The target is a tetratricopeptide repeat protein from Bacteroidaceae.

Target sequence: MPTDYNKAFNYFMKAANEESTESYFCIGNCYLNGLGVEKDEKEAARWFLKAAELGEPDSMFHLAWMYQEGIGVEQNSELSTEYLYKAAEAEWEPAIRIIKGED

Starting antibody Fv, with heavy (HC) and light (LC) chains each numbered sequentially: VH: EVQLVESGGGLVQPGGSLRLSCAASGFYFGYGVTHWVRQAPGKGLEWVGWIQEYFGLTDYADSVKGRFTISADTSKNTAYLQMNSLRAEDTAVYYCARQQYRRFYWGQGTLVTVSS VL: DIQMTQSPSSLSASVGDRVTITCRASQDIDDYLAWYQQKPGKAPKLLIYSADKLQSGVPSRFSGSGSGTDFTLTISSLQPEDFATYYCQQHKRLRLTFGQGTKVEIK

Here is the predicted structure of the unmutated complex.
Amino acid sequence: MPTDYNKAFNYFMKAANEESTESYFCIGNCYLNGLGVEKDEKEAARWFLKAAELGEPDSMFHLAWMYQEGIGVEQNSELSTEYLYKAAEAEWEPAIRIIKGED
Amino acid sequence: EVQLVESGGGLVQPGGSLRLSCAASGFYFGYGVTHWVRQAPGKGLEWVGWIQEYFGLTDYADSVKGRFTISADTSKNTAYLQMNSLRAEDTAVYYCARQQYRRFYWGQGTLVTVSS
Amino acid sequence: DIQMTQSPSSLSASVGDRVTITCRASQDIDDYLAWYQQKPGKAPKLLIYSADKLQSGVPSRFSGSGSGTDFTLTISSLQPEDFATYYCQQHKRLRLTFGQGTKVEIK
């Protein structure tokens, strides 16, 4: 039986081909978690980079963690910090809390 | 520090229903995966289901499919397990586990006893 | 589904012993493997992630190795607080599966 994940992935890929920026983040999550595609952390990072380049703050937050831990990318604390502050500049609440040292 | 607290466990008769909650703190709830995992007395760990909070996507173990429903309220950093048509074999400690990439954080569990 | 088989099911050991537990996956899971310690009445505690990486706050006597289908957890010098049940878990797929557990008991 086909899963709803395959249909969701194909929908997001179609939207990405039509340059929908929300789809880039969604595709990244699909690759990160293996939803409708084989899990691939390098590919997830690539799609998050596309979304972050267009100002998508959820992707910036993902990249901050992925660079901090070396997930799908070579570990890099400077890039991790840059993406965390970029997400906070977009007034994204979780990044603001982390920078302030709050829960 | 990530913290997870399960609640809502208790004694229920077969055929009954119960709703468990998993309240989370110390991380952004909406970008990860929350798992429910149970452990019957004296037995090993059994995966029950997951929710990816951002998409609202879920999946379930065959033993609970059609009877259990996982949902989440990202504004409250809380995931829920709605258990219907409960059976004696559903008796277990129920844990929520938060998957953050390659790491897993667990709550302390809540006991569900299904007995006449 | 990916089946995880642990060996042994139980073992007896003395404080100071080197303990080795193995875990085999029914298919290739790369390094998407975690090891847990569980004491009675407590939640599982993450020891090792990514097959060989030590979780923060876990003593360095714990180590993991392996990739693909065969994995090993090692305790280099067993301490009194290490008597517990140990589980491996794959997350190559979101449908998590666990080994059946290995109970480590005092001799």

All structures and outcomes here are computed rather than measured, and real binding may differ.

## Mutant 1

Is LC K92Y favourable or unfavourable for binding?

Result: Strongly unfavourable, as predicted against the starting design. LC Lys92 only grazes target Glu38 and Lys39, yet with tyrosine the binder cannot be placed reliably. Losing a positive charge near target Glu38 may contribute. The start remains the template, meaning the best design so far.

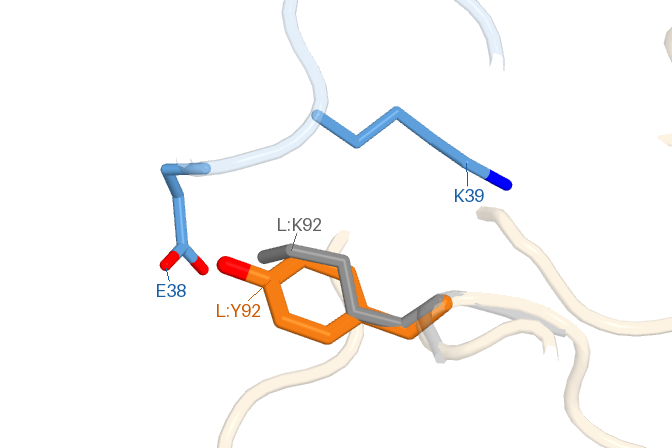
LC K92Y laid onto the earlier pose near target Glu38 and Lys39, with the old side chain gray, the new orange and target residues blue. Only one of the repeated predictions is pictured each time, with dashes for its possible hydrogen bonds; some don't hold up in repeat predictions, and the text doesn't count them.

## Mutant 2

How do HC F55L and LC H91D together affect affinity?

Result: Predicted affinity increases. In CDR-H2, HC Phe55 rests against target Cys26 and Asn29, whereas leucine meets target Phe12 and Cys26, perhaps fitting this helical surface better. LC Asp91 keeps the backbone hydrogen bond to target Lys39.

Elsewhere, HC Phe29 gains target Phe61, HC Asp59 gains target Tyr5, and HC Tyr28 leaves target Trp92 and Pro94. Neither mutation can be credited alone, and both enter the template.

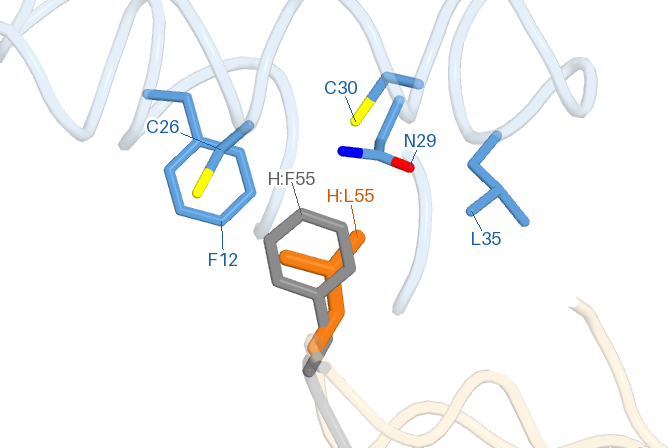
HC F55L beside target Phe12, Cys26 and Asn29.

## Mutant 3

Is HC R102I a help, a hindrance or neither?

Result: A major hindrance, by prediction. HC Arg102 in CDR-H3 forms a salt bridge with target Glu41. Isoleucine has no charge to offer, which probably explains why no dependable pose emerges. The template keeps arginine.

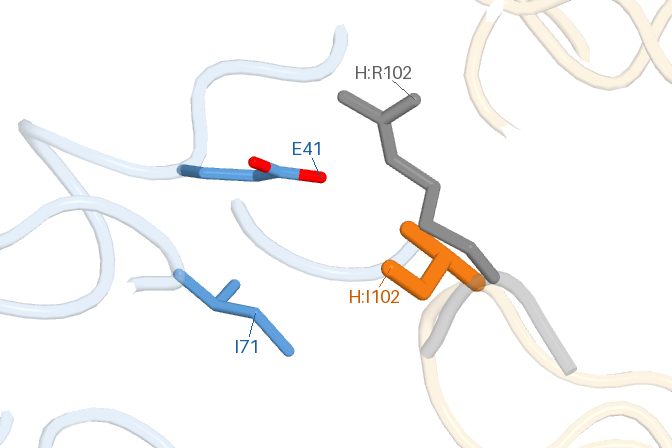
HC R102I beside target Glu41 and Ile71.

## Mutant 4

What does LC D30N do to affinity?

Result: Nothing meaningful; predicted affinity holds steady. Neither aspartate nor asparagine at this CDR-L1 position makes lasting contact with the target, so the charge seems unimportant. The template is unchanged.

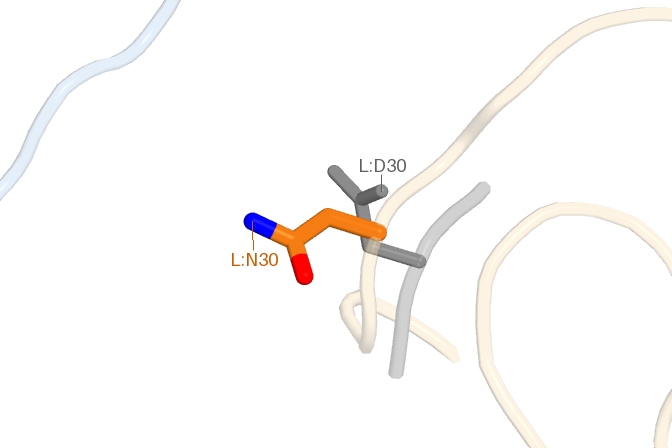
LC D30N, with no target residue near enough to draw.

## Mutant 5

Is LC R95P favourable or unfavourable?

Result: Favourable for predicted binding. Neither residue steadily touches the target, so the effect appears indirect, perhaps through proline stiffening CDR-L3. HC Trp50 gains a hydrogen bond to target Tyr5 and contact with target Asn33, while HC Tyr31 trades target Phe25 and Asp58 for Leu32. Proline joins the template.

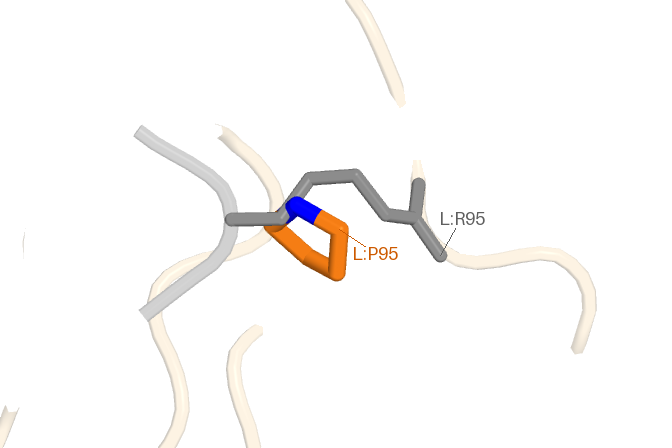
LC R95P, with no target residue near enough to draw.

## Mutant 6

What effect do HC G30R and HC Y31H have on affinity?

Result: Computed affinity decreases sharply. HC Gly30 has no steady partner, while HC Tyr31 lies against target Leu32 and His62 and hydrogen-bonds to Asn33. Both replacements engage target Asp58, arginine by a salt bridge and histidine by a hydrogen bond, and histidine also touches target Phe25.

These gains apparently fail to make up for the tyrosine's contacts, though losing glycine's flexibility could also matter. Neither mutation is kept.

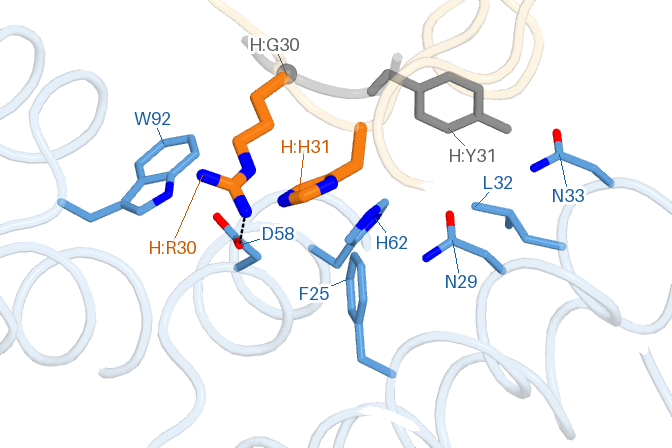
HC G30R and HC Y31H among target Phe25, Leu32, Asn33, Asp58 and His62.

## Mutant 7

Do HC F29S and HC L55F help or hinder binding?

Result: They are predicted to hinder it greatly. HC Phe29 sits against target Phe61 and His62, rings that the small, polar serine does not hold. The restored HC Phe55 keeps leucine's partners and adds target Leu35, but hydrogen bonds from HC Gln52 to target Asn29 and HC Asp59 to target Tyr5 disappear. Either mutation could be responsible, and the template stands.

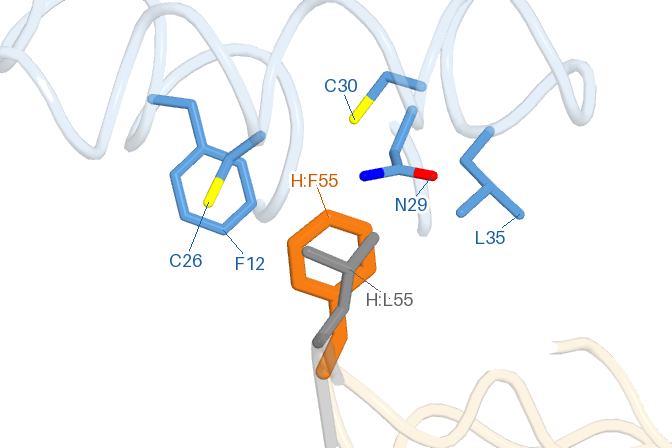
HC L55F beside target Phe12, Cys26, Asn29 and Leu35.

## Mutant 8

What do HC F29S and LC H91D's reversal, LC D91H, do to affinity?

Result: They lower the modelled affinity. HC Ser29 merely brushes target Phe61 and Trp65, giving up phenylalanine's packing. LC His91 retains the backbone hydrogen bond to target Lys39 and adds another hydrogen bond to it. The missing aromatic ring is a plausible cause, but it is not tested alone. Both mutations are dropped.

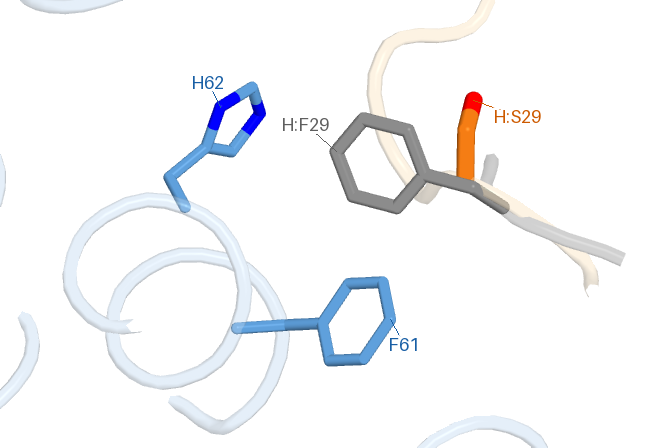
HC F29S beside target Phe61 and His62.

## Mutant 9

Are HC Y31F and LC Y32L favourable or unfavourable together?

Result: Unfavourable for predicted binding. Lacking the hydroxyl, HC Phe31 loses the hydrogen bond to target Asn33. It keeps target His62 but shifts from Leu32 to Phe61, which HC Phe29 relinquishes. LC Leu32 scarcely reaches target Lys39, against which the tyrosine lies. Either loss may matter, and the template retains both tyrosines.

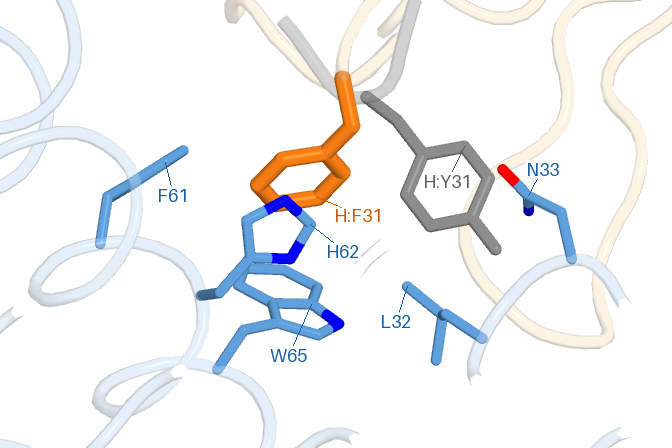
HC Y31F among target Leu32, Asn33, Phe61 and His62.

## Mutant 10

How does affinity respond to HC Y28T with HC Y101H?

Result: Predicted affinity decreases steeply. In the template, HC Tyr28 covers target Phe61, Ile98 and Asp103. HC Tyr101 nestles among target Leu32, His62, Trp65, Met66 and Ile71, hydrogen-bonding to His62. Smaller side chains probably cover these surfaces poorly, but the mutant's pose is too uncertain to show this. Neither mutation is adopted.

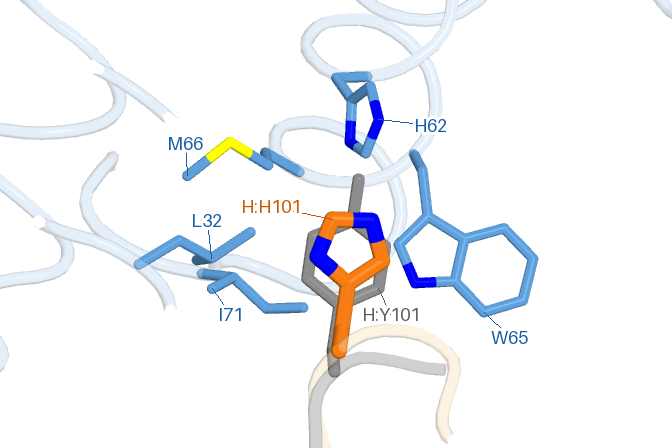
HC Y101H among target Leu32, His62, Trp65, Met66 and Ile71.

## Mutant 11

Is HC Y101S a help, a hindrance or neither?

Result: A large hindrance to predicted binding. Serine still touches target Trp65 and Ile71 and finds a hydrogen bond to Glu41, but loses Leu32, His62 and Met66. Even with new contacts elsewhere, a polar bond seems a poor exchange for a ring filling this largely hydrophobic pocket. Tyrosine stays.

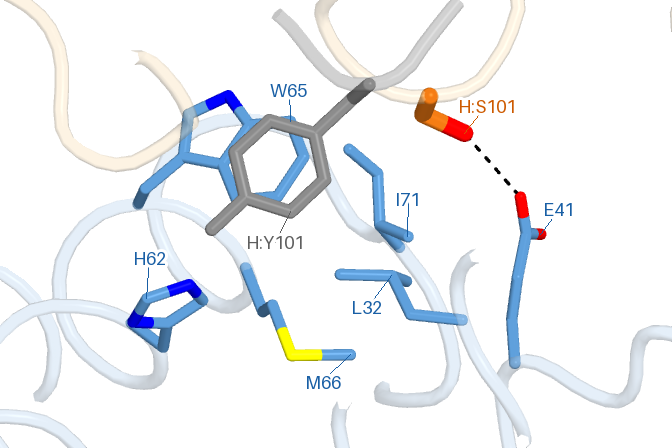
HC Y101S among target Glu41, His62, Trp65 and Ile71.

## Mutant 12

What do HC Q52D and LC D30N do to affinity?

Result: They are expected to lower it. HC Gln52 hydrogen-bonds to target Asn29, whereas the shorter, charged aspartate only skims target Asn29, Asn33 and Leu35. LC D30N again makes no steady contact and looks neutral alone on an earlier template, so HC Q52D is the likelier cause. Neither is carried forward.

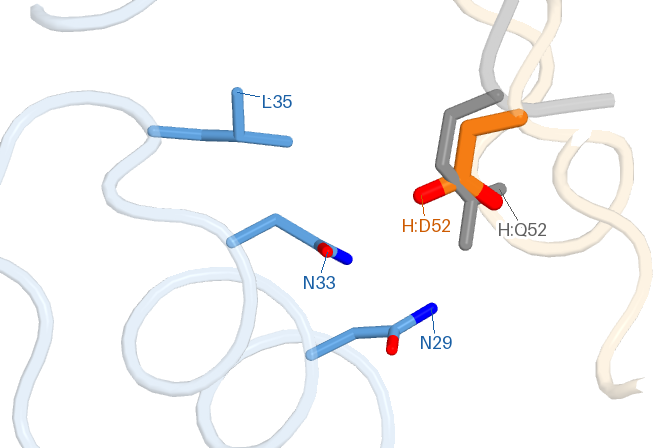
HC Q52D beside target Asn29, Asn33 and Leu35.

## Mutant 13

Is the pairing of HC Y28W and HC R102Y favourable or unfavourable?

Result: Highly unfavourable in the prediction, with no trustworthy pose. HC Tyr102 cannot reproduce arginine's salt bridge to target Glu41, echoing HC R102I. The bulkier HC Trp28 may also fit poorly against target Phe61 and Ile98, though its share is unknown. The template is unchanged.

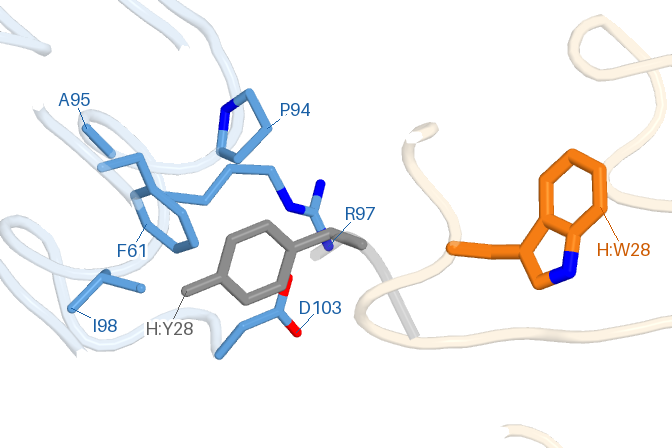
HC Y28W laid onto the earlier pose near target Phe61, Ile98 and Asp103.

## Mutant 14

How do HC Y28K and LC L94Q affect affinity?

Result: Modelled affinity decreases greatly. HC Lys28 holds none of tyrosine's contacts with target Phe61, Ile98 and Asp103. LC position 94 stays marginal, with leucine grazing target Tyr5 and glutamine grazing target Asn33, Gly34 and Leu35. Lost aromatic packing may outweigh a new salt bridge from LC Asp91 to target Lys39, but the mutations' effects cannot be separated. Both are discarded.

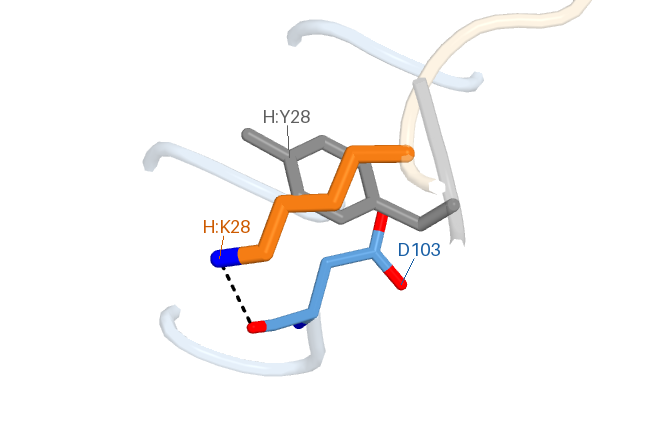
HC Y28K near target Asp103, with the old binder laid onto the new pose.

## Mutant 15

Does HC Y101H alone help or hinder binding?

Result: It is predicted to hinder it severely, and the binder has no reliable placement. Histidine is aromatic but smaller and more polar than tyrosine. Like serine, it probably cannot both fill the pocket around target Trp65 and Met66 and bond to His62. This mutation could by itself account for mutant 10. The template keeps tyrosine.

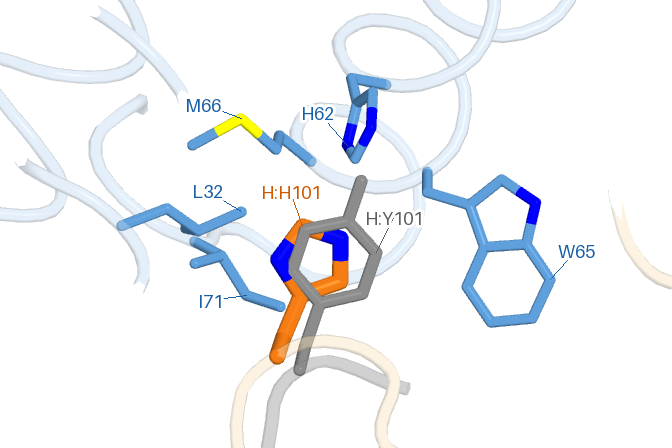
HC Y101H beside target Leu32, His62, Trp65, Met66 and Ile71.

## What does this target want from a binder?

The best design carries HC F55L, LC H91D and LC R95P. It is predicted to bind far better than the start, with moderate confidence in its interface.

Final sequences: VH: EVQLVESGGGLVQPGGSLRLSCAASGFYFGYGVTHWVRQAPGKGLEWVGWIQEYLGLTDYADSVKGRFTISADTSKNTAYLQMNSLRAEDTAVYYCARQQYRRFYWGQGTLVTVSS VL: DIQMTQSPSSLSASVGDRVTITCRASQDIDDYLAWYQQKPGKAPKLLIYSADKLQSGVPSRFSGSGSGTDFTLTISSLQPEDFATYYCQQDKRLPLTFGQGTKVEIK

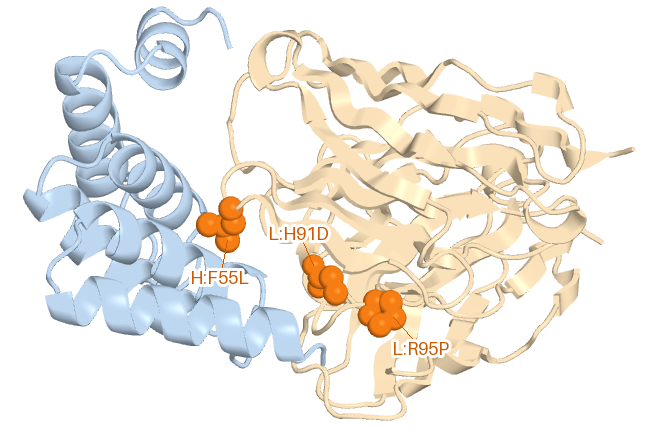
The final complex, with the target pale blue, the binder pale orange and side chains that differ from the start as orange spheres.

The predictions most clearly favour tyrosine at HC 101, in the pocket around target His62 and Trp65, and arginine at HC 102, opposite target Glu41. HC Arg103 and LC Arg93 pair with target Glu69 and Glu38 respectively, though neither is tested.

Evidence from paired mutations supports aromatic HC Tyr28 and HC Phe29 against target Phe61, and hydrogen bonds from HC Tyr31 and HC Gln52 to target Asn33 and Asn29. It also supports HC Leu55 combined with LC Asp91. Single mutations favour lysine over tyrosine at LC 92 and proline over arginine at LC 95, despite little direct contact.

The predictions disfavour shrinking the CDR-H1 and CDR-H3 aromatics, removing the charge facing target Glu41, and trading established packing for a new polar contact.